Nanobody mutations against a Desulfovibrionaceae nucleotidyl transferase domain protein

The site posed a mixed chemical problem: carboxylates, which are costly to take out of water, lay near nonpolar side chains and exposed backbone. It belonged to a polymerase nucleotidyl transferase domain-containing protein from Desulfovibrionaceae.

Target sequence: MTATTQTKHPPAGLEALATQIRPVLERYGVVSASVFGSLARGEERPESDVDLLVEFDANATLLTLAGLEAELCRELGREVDVVTPRGLKKMIRPQVMAEQVRIYG

Starting nanobody (VHH): EVKLVESGGGLVQPGGSLRLSCAASGSDFILRKMGWYRQTPGKQRDLVADIGSHGIAKYGDSVKGRFTISRDNTKNTVYLQMNSLKPEDTAVYYCYGKELLGPPYWGQGTQVTVSS

The two are predicted to dock like this:
């Protein structure tokens, strides 16, 4: 349940975020999701952009990704960027993989 | 390769308005974020406003309610409508643009002078 023994703790705002978007992630066939960027580093403000690294099930298309982004932006009132591991640019991949924090899956 | 070109600066009386534009060229992709910083002599650049590709804007405290940022993703262009200008708004205004992660691209800057 709420873990008090985490080796790597998400900020409290991160757990609220995860709870709020979970139904949307489930509806879009998301297998796993992590935050990266300012949210993962604990540098965010309430209005900060949300950067998500997402793995989809086998049914996903580019329309699935675009639809997820649009719905999350509407749900959160914040800019949301959704990327997949294959969609990460090579130069940012090491930083994203090192800093990501799993929030779903 | 990405180049930002500002326009619209100038001299205006207090209470007046200006509209700044900034077009990005050299990118085949929509920039994730575009916006404006300003700088007065001897001070650091301060955020004026920015806007993401989904249209969500943020403003610095000193300009809220007076400035409006917008963007046209089909032209990779950002606009700043500046109303109710004050002498304190006098600065060089720098357009910036940003891809997902990485350093921002900066324009050359355009002077805005608010003087009676």

All structures and mutation effects were inferred from computational predictions, not measured. Numbering is sequential along each chain, and residues are the binder's unless marked as the target's.

In the starting model, R32 and K33 of CDR1 formed salt bridges with target D81 and D49, respectively. In CDR2, H54, G55 and I56 made backbone hydrogen bonds to target E79, and K58 paired with target D49. In CDR3, E99 paired with target K89, while L100 and L101 lay against target I92. Each mutant was built on and compared with the best design so far, called the reference.

Incorporating R32→K + K33→R + E99→L was predicted to leave affinity about unchanged. The swapped bases kept their salt bridges to target D81 and D49. L99 lost the bridge to target K89, perhaps offset by F29 settling against that lysine and a new backbone hydrogen bond between S53 and target E79.

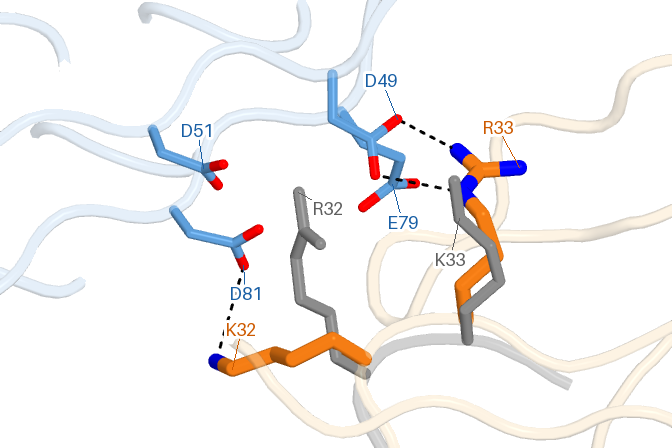
R32→K and K33→R near target D49, D51, E79 and D81, with old side chains gray, new ones orange and target residues blue. Throughout, dashed lines are the polar contacts of just the one model drawn; some don't hold up in repeat predictions, and the text doesn't count them.

For R32→V + H54→Y + L101→F, the computed verdict was destabilizing for binding. Valine could not replace the salt bridge to target D81, and tyrosine enlarged a ring that had fitted against target E69, C73 and E79. The mutant could not be placed reliably, so the cause stayed open.

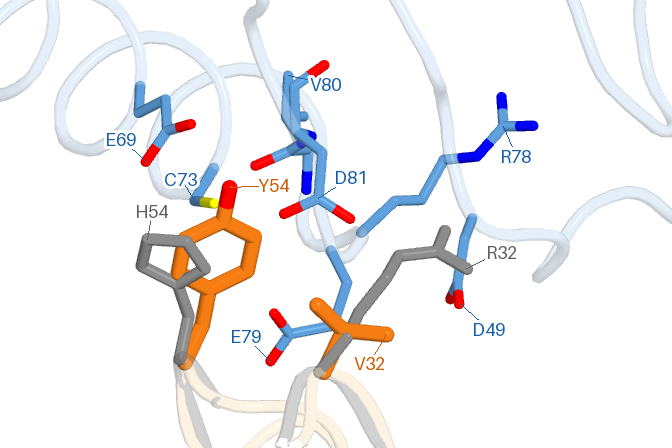
H54→Y and R32→V, overlaid on the reference pose, near target E69, C73, E79 and D81.

With G52→D + I56→T + L101→F, binding was predicted to be poorer. G52 had only grazed target E79, and an aspartate there might crowd or repel it. Threonine also offered less nonpolar surface where I56 had covered target G77, R78 and E79. No dependable pose emerged to test either idea.

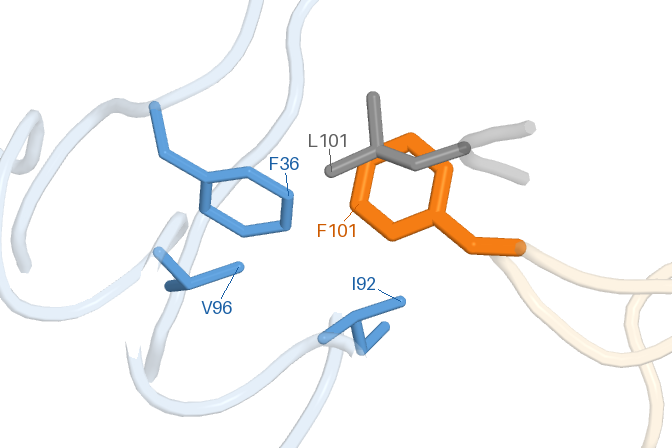
L101→F beside target F36, I92 and V96.

The modelled effect of G102→R on binding was neutral. This CDR3 glycine had no lasting target contact, and the arginine came near the like charge of target K89 without finding a partner.

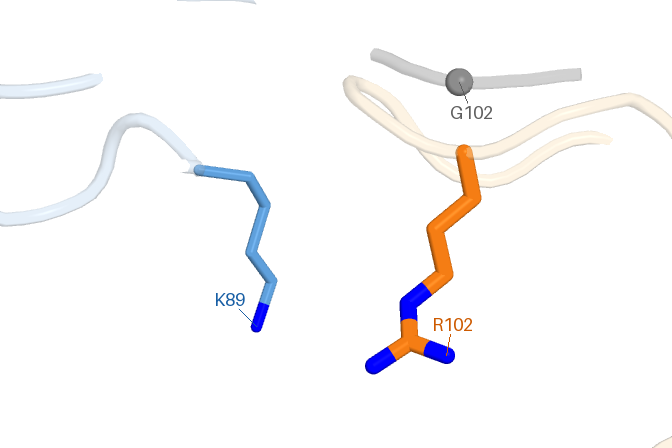
G102→R near target K89, with the old binder overlaid on the new pose.

The G52→K + L101→I mutant was expected to bind worse, and its placement was uncertain. Lysine could complement target E79 in charge, so its bulk was one suspect. Reshaping the leucine that had touched target F36 and I92 was another.

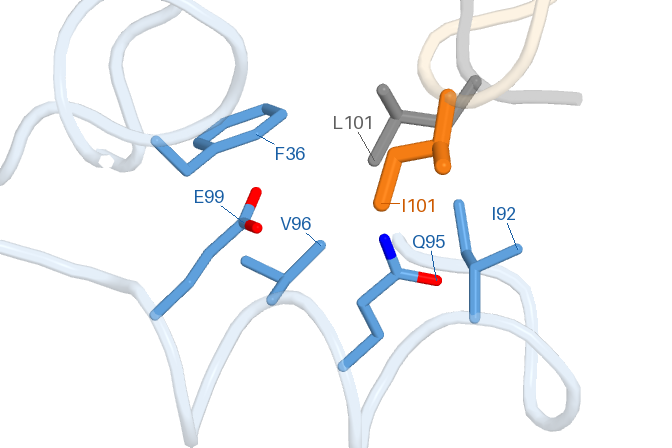
L101→I beside target F36, I92, Q95, V96 and E99.

When the binder took on G52→P + G55→E, predicted engagement was impaired and no clear pose remained. Both glycines had adjoined target E79. Proline may have distorted the loop, while glutamate put an acid where G55 had bonded to that acidic residue.

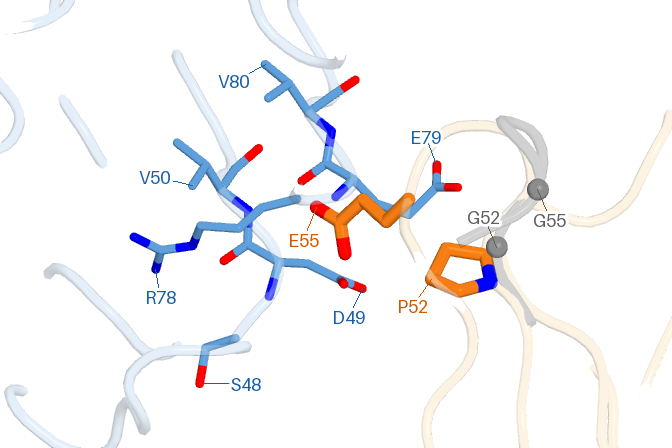
G55→E and G52→P, overlaid on the reference pose, near target D49, R78 and E79.

Incorporating R32→G + G52→R was predicted to reduce affinity. It removed the arginine paired with target D81 and added bulk beside target E79. Without a reliable pose, these effects could not be separated.

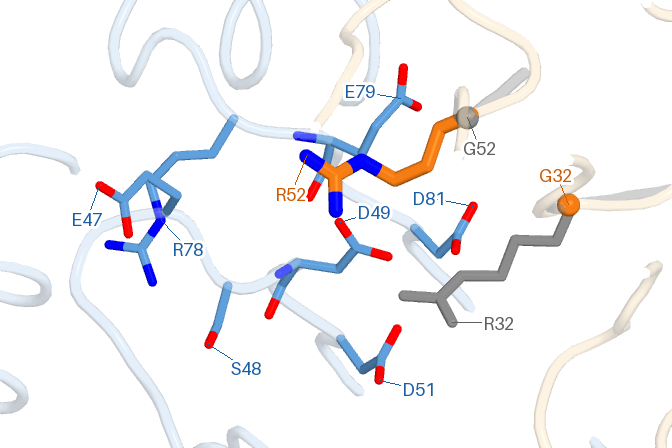
G52→R and R32→G, overlaid on the reference pose, near target D49, E79 and D81.

For R32→G alone, the computed verdict was destabilizing for binding. The binder had no settled placement, suggesting that the side chain reaching target D81 helped anchor it, or that glycine loosened CDR1.

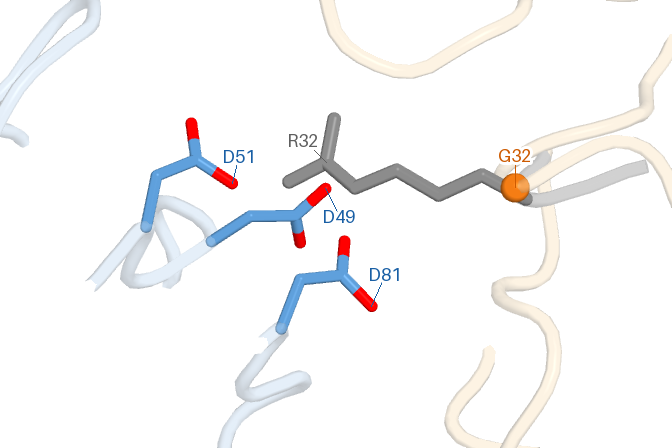
R32→G near target D49, D51 and D81.

With R32→N, binding was predicted to be comparable. Asparagine replaced the salt bridge to target D81 with a hydrogen bond, so a neutral polar contact apparently sufficed. The starting design remained the reference.

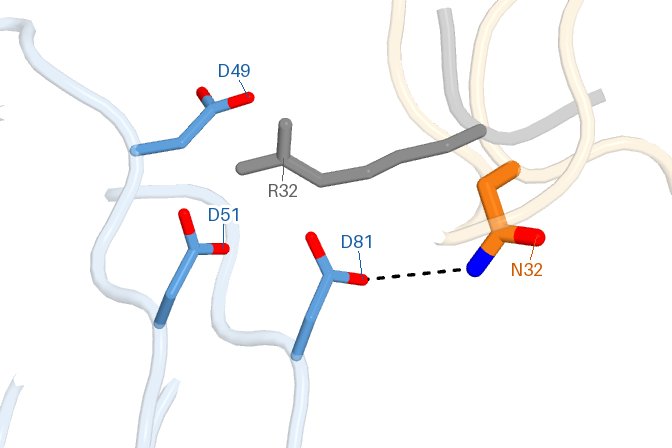
R32→N near target D49, D51 and D81.

The modelled effect of S53→R on binding was favorable. Serine had merely brushed target E79, whereas arginine formed salt bridges with target E69 and D81 and a backbone hydrogen bond with target E79. Its length and charge probably let CDR2 reach acids that serine could not. This mutant became the reference.

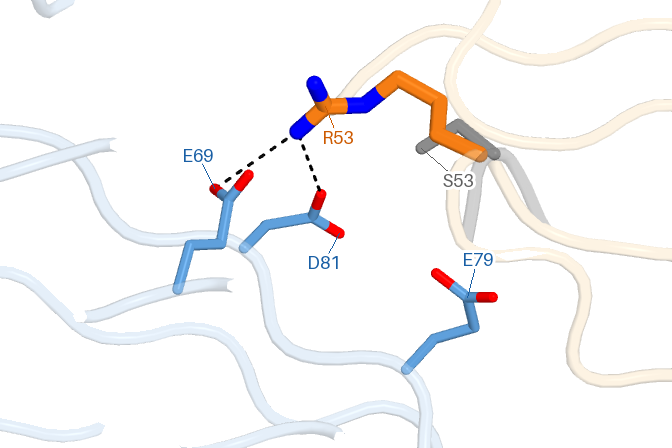
S53→R among target E69, E79 and D81.

The I56→D mutant was expected to bind far worse, and it had no trustworthy pose. Isoleucine had rested along target G77, R78 and E79. Aspartate probably gave up that nonpolar cover while bringing like charge near the glutamate.

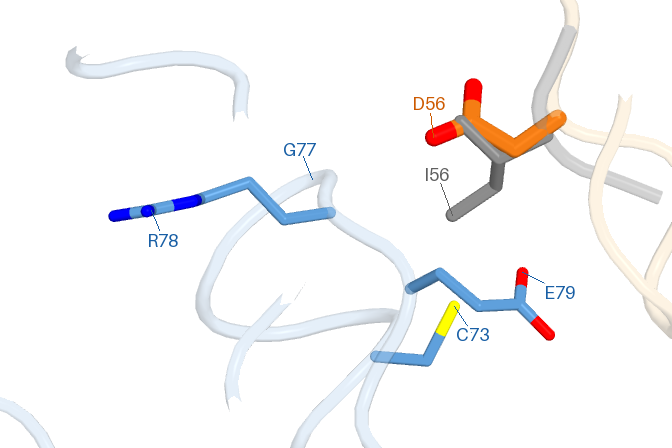
I56→D beside target C73, G77, R78 and E79.

When the binder took on I56→F + L101→D + G102→R, predicted engagement was preserved. F56 extended the packing to target C73, D101 only skimmed target I92 where leucine had packed, and R102 found no steady partner. Gains and losses may have cancelled, and the reference stayed unchanged.

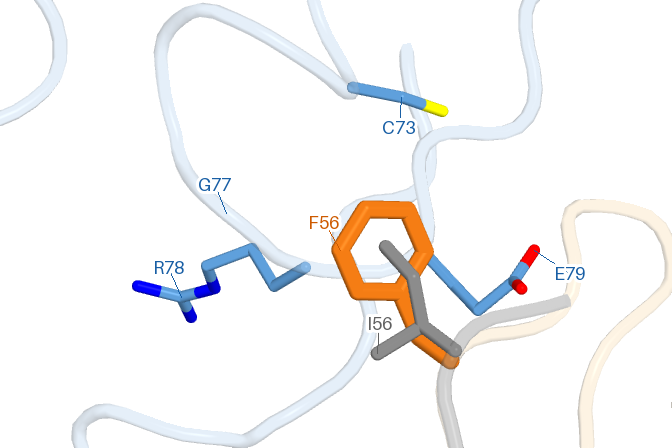
I56→F beside target C73, G77, R78 and E79.

Incorporating R32→K + I56→F + L101→Y was predicted to boost affinity. K32 bridged target D49 and D51 as well as D81, and F56 again reached target C73. Where leucine had met target I92, Y101 lay along the helical target residues I92, Q95, V96 and E99 and hydrogen-bonded to the last, a setting suited to a ring with a polar tip. R53 lost its bridge to target E69, and L100 left target I92. All three mutations entered the reference, with none individually credited.

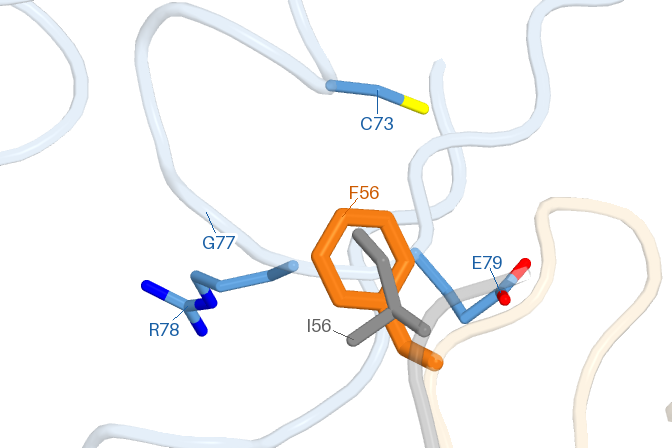
I56→F with target C73, G77, R78 and E79.

For F29→D + G52→N + L100→F, the computed verdict was strongly destabilizing for binding. D29 closed on target K89, N52 hydrogen-bonded to target E69, and F100 spread from target F36 to target D51, V83 and I92. However, the pose shifted: R53 lost its bonds to target E79 and D81, and H54 left target C73. The new contacts apparently could not repay the disturbance of CDR2.

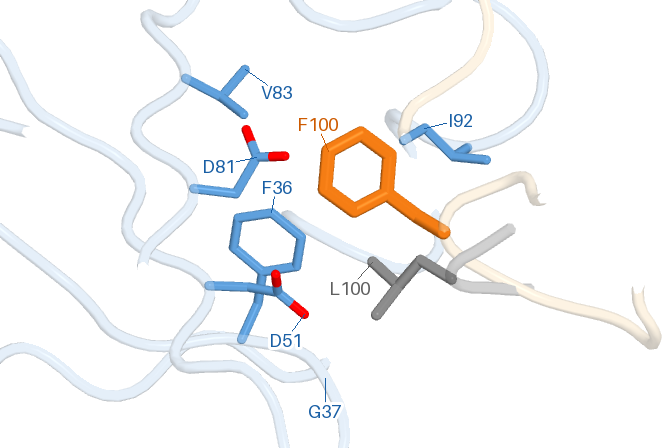
L100→F among target F36, D51, V83 and I92.

With G52→A, binding was predicted to be far poorer, and no reliable pose was found. The glycine's faint contact with target E79 did not explain such a cost for a methyl group. Tight space, or a backbone shape that needs glycine, seemed likely.

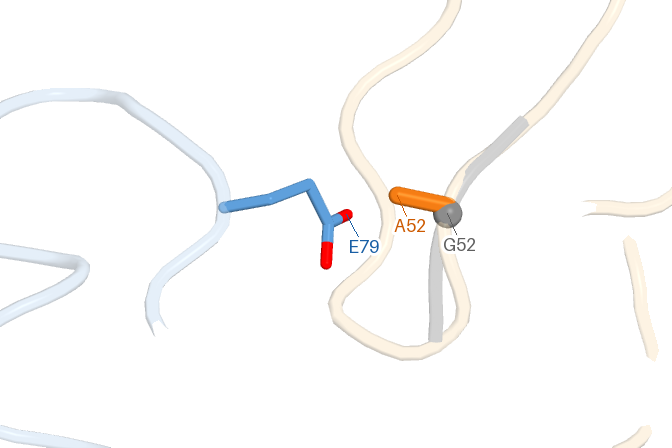
G52→A, overlaid on the reference pose, beside target E79.

The modelled effect of G52→I on binding was strongly detrimental, again without a settled pose. This fitted a lack of room beside target E79, and suggested that losing G52 had also hurt the earlier combinations.

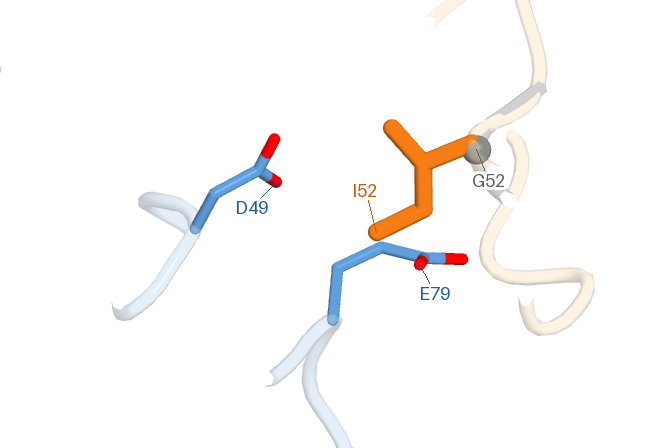
G52→I, overlaid on the reference pose, near target D49 and E79.

The F56→I + Y101→L mutant was expected to bind worse. I56 lacked the ring's contacts with target C73 and G77, and L101 kept only target I92. K32 remained and R53 regained target E69, so the aromatic pair appeared to matter, though their separate shares were unresolved.

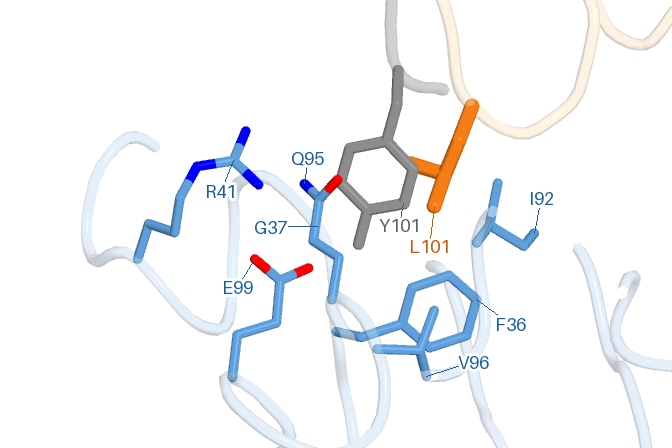
Y101→L beside target F36, I92, Q95, V96 and E99.

When the binder took on F29→Y + H54→Y + Y101→R, predicted engagement was severely impaired. Y29 made no lasting contact. Y54 added packing against target A70 and a hydrogen bond to target E69, but lost histidine's bonds to target D81 and the target V80 backbone. R101 lay against target K89 and I92, giving up target Q95, V96 and E99, while L100 left target F36. Losses in either CDR2 or CDR3 could have been responsible.

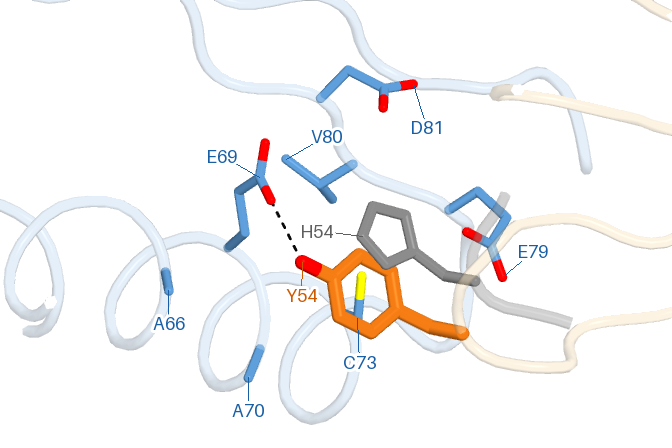
H54→Y among target E69, A70, C73, E79, V80 and D81.

Incorporating K33→R + G102→R was predicted to boost affinity, and both mutations entered the reference. R33 kept the bridge to target D49 while K32 lost its own, R102 had no stable partner, and Y101 gained a hydrogen bond to the target G37 backbone. These contacts did not clearly explain the gain, and each mutation had previously appeared in a neutral mutant.

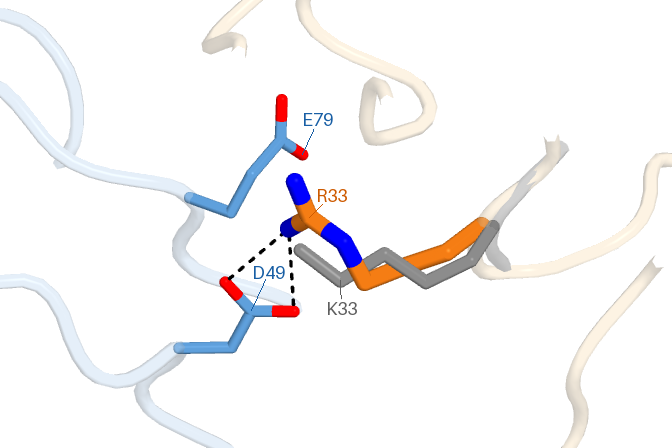
K33→R near target D49 and E79.

The best design overall carried R32→K + K33→R + S53→R + I56→F + L101→Y + G102→R. It was predicted to bind far better than the start, with moderate confidence in its modelled interface.

Final sequence: EVKLVESGGGLVQPGGSLRLSCAASGSDFILKRMGWYRQTPGKQRDLVADIGRHGFAKYGDSVKGRFTISRDNTKNTVYLQMNSLKPEDTAVYYCYGKELYRPPYWGQGTQVTVSS

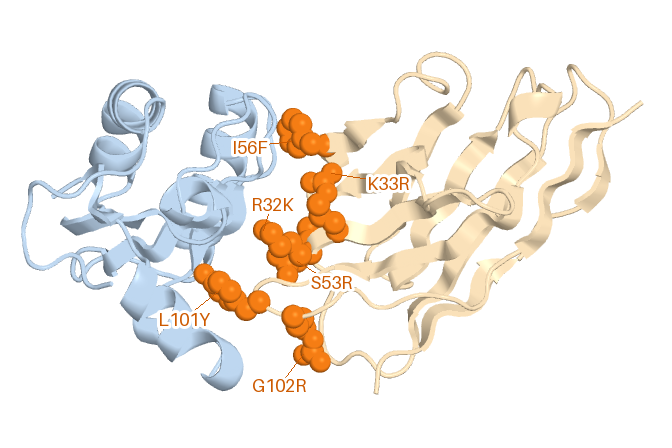
The whole final complex, with the target pale blue, the binder pale orange and side chains that differ from the start as orange spheres.

The predictions favored basic side chains at binder positions 32, 33 and 53, facing target D49, D51 and D81, although asparagine was tolerated at 32. R53 was the only gain isolated by a single mutation. The favored CDR2 held target E79 through backbone hydrogen bonds from positions 53 to 56, keeping H54 and G55 and placing a large nonpolar side chain at 56. In CDR3, the best model set L100 against target F36 and a tyrosine at 101 along the target helix, while the role of R102 remained unclear. The predictions argued against any side chain at 52, aspartate at 56 and glycine at 32, and less directly against tyrosine at 54, which was tried only in combinations.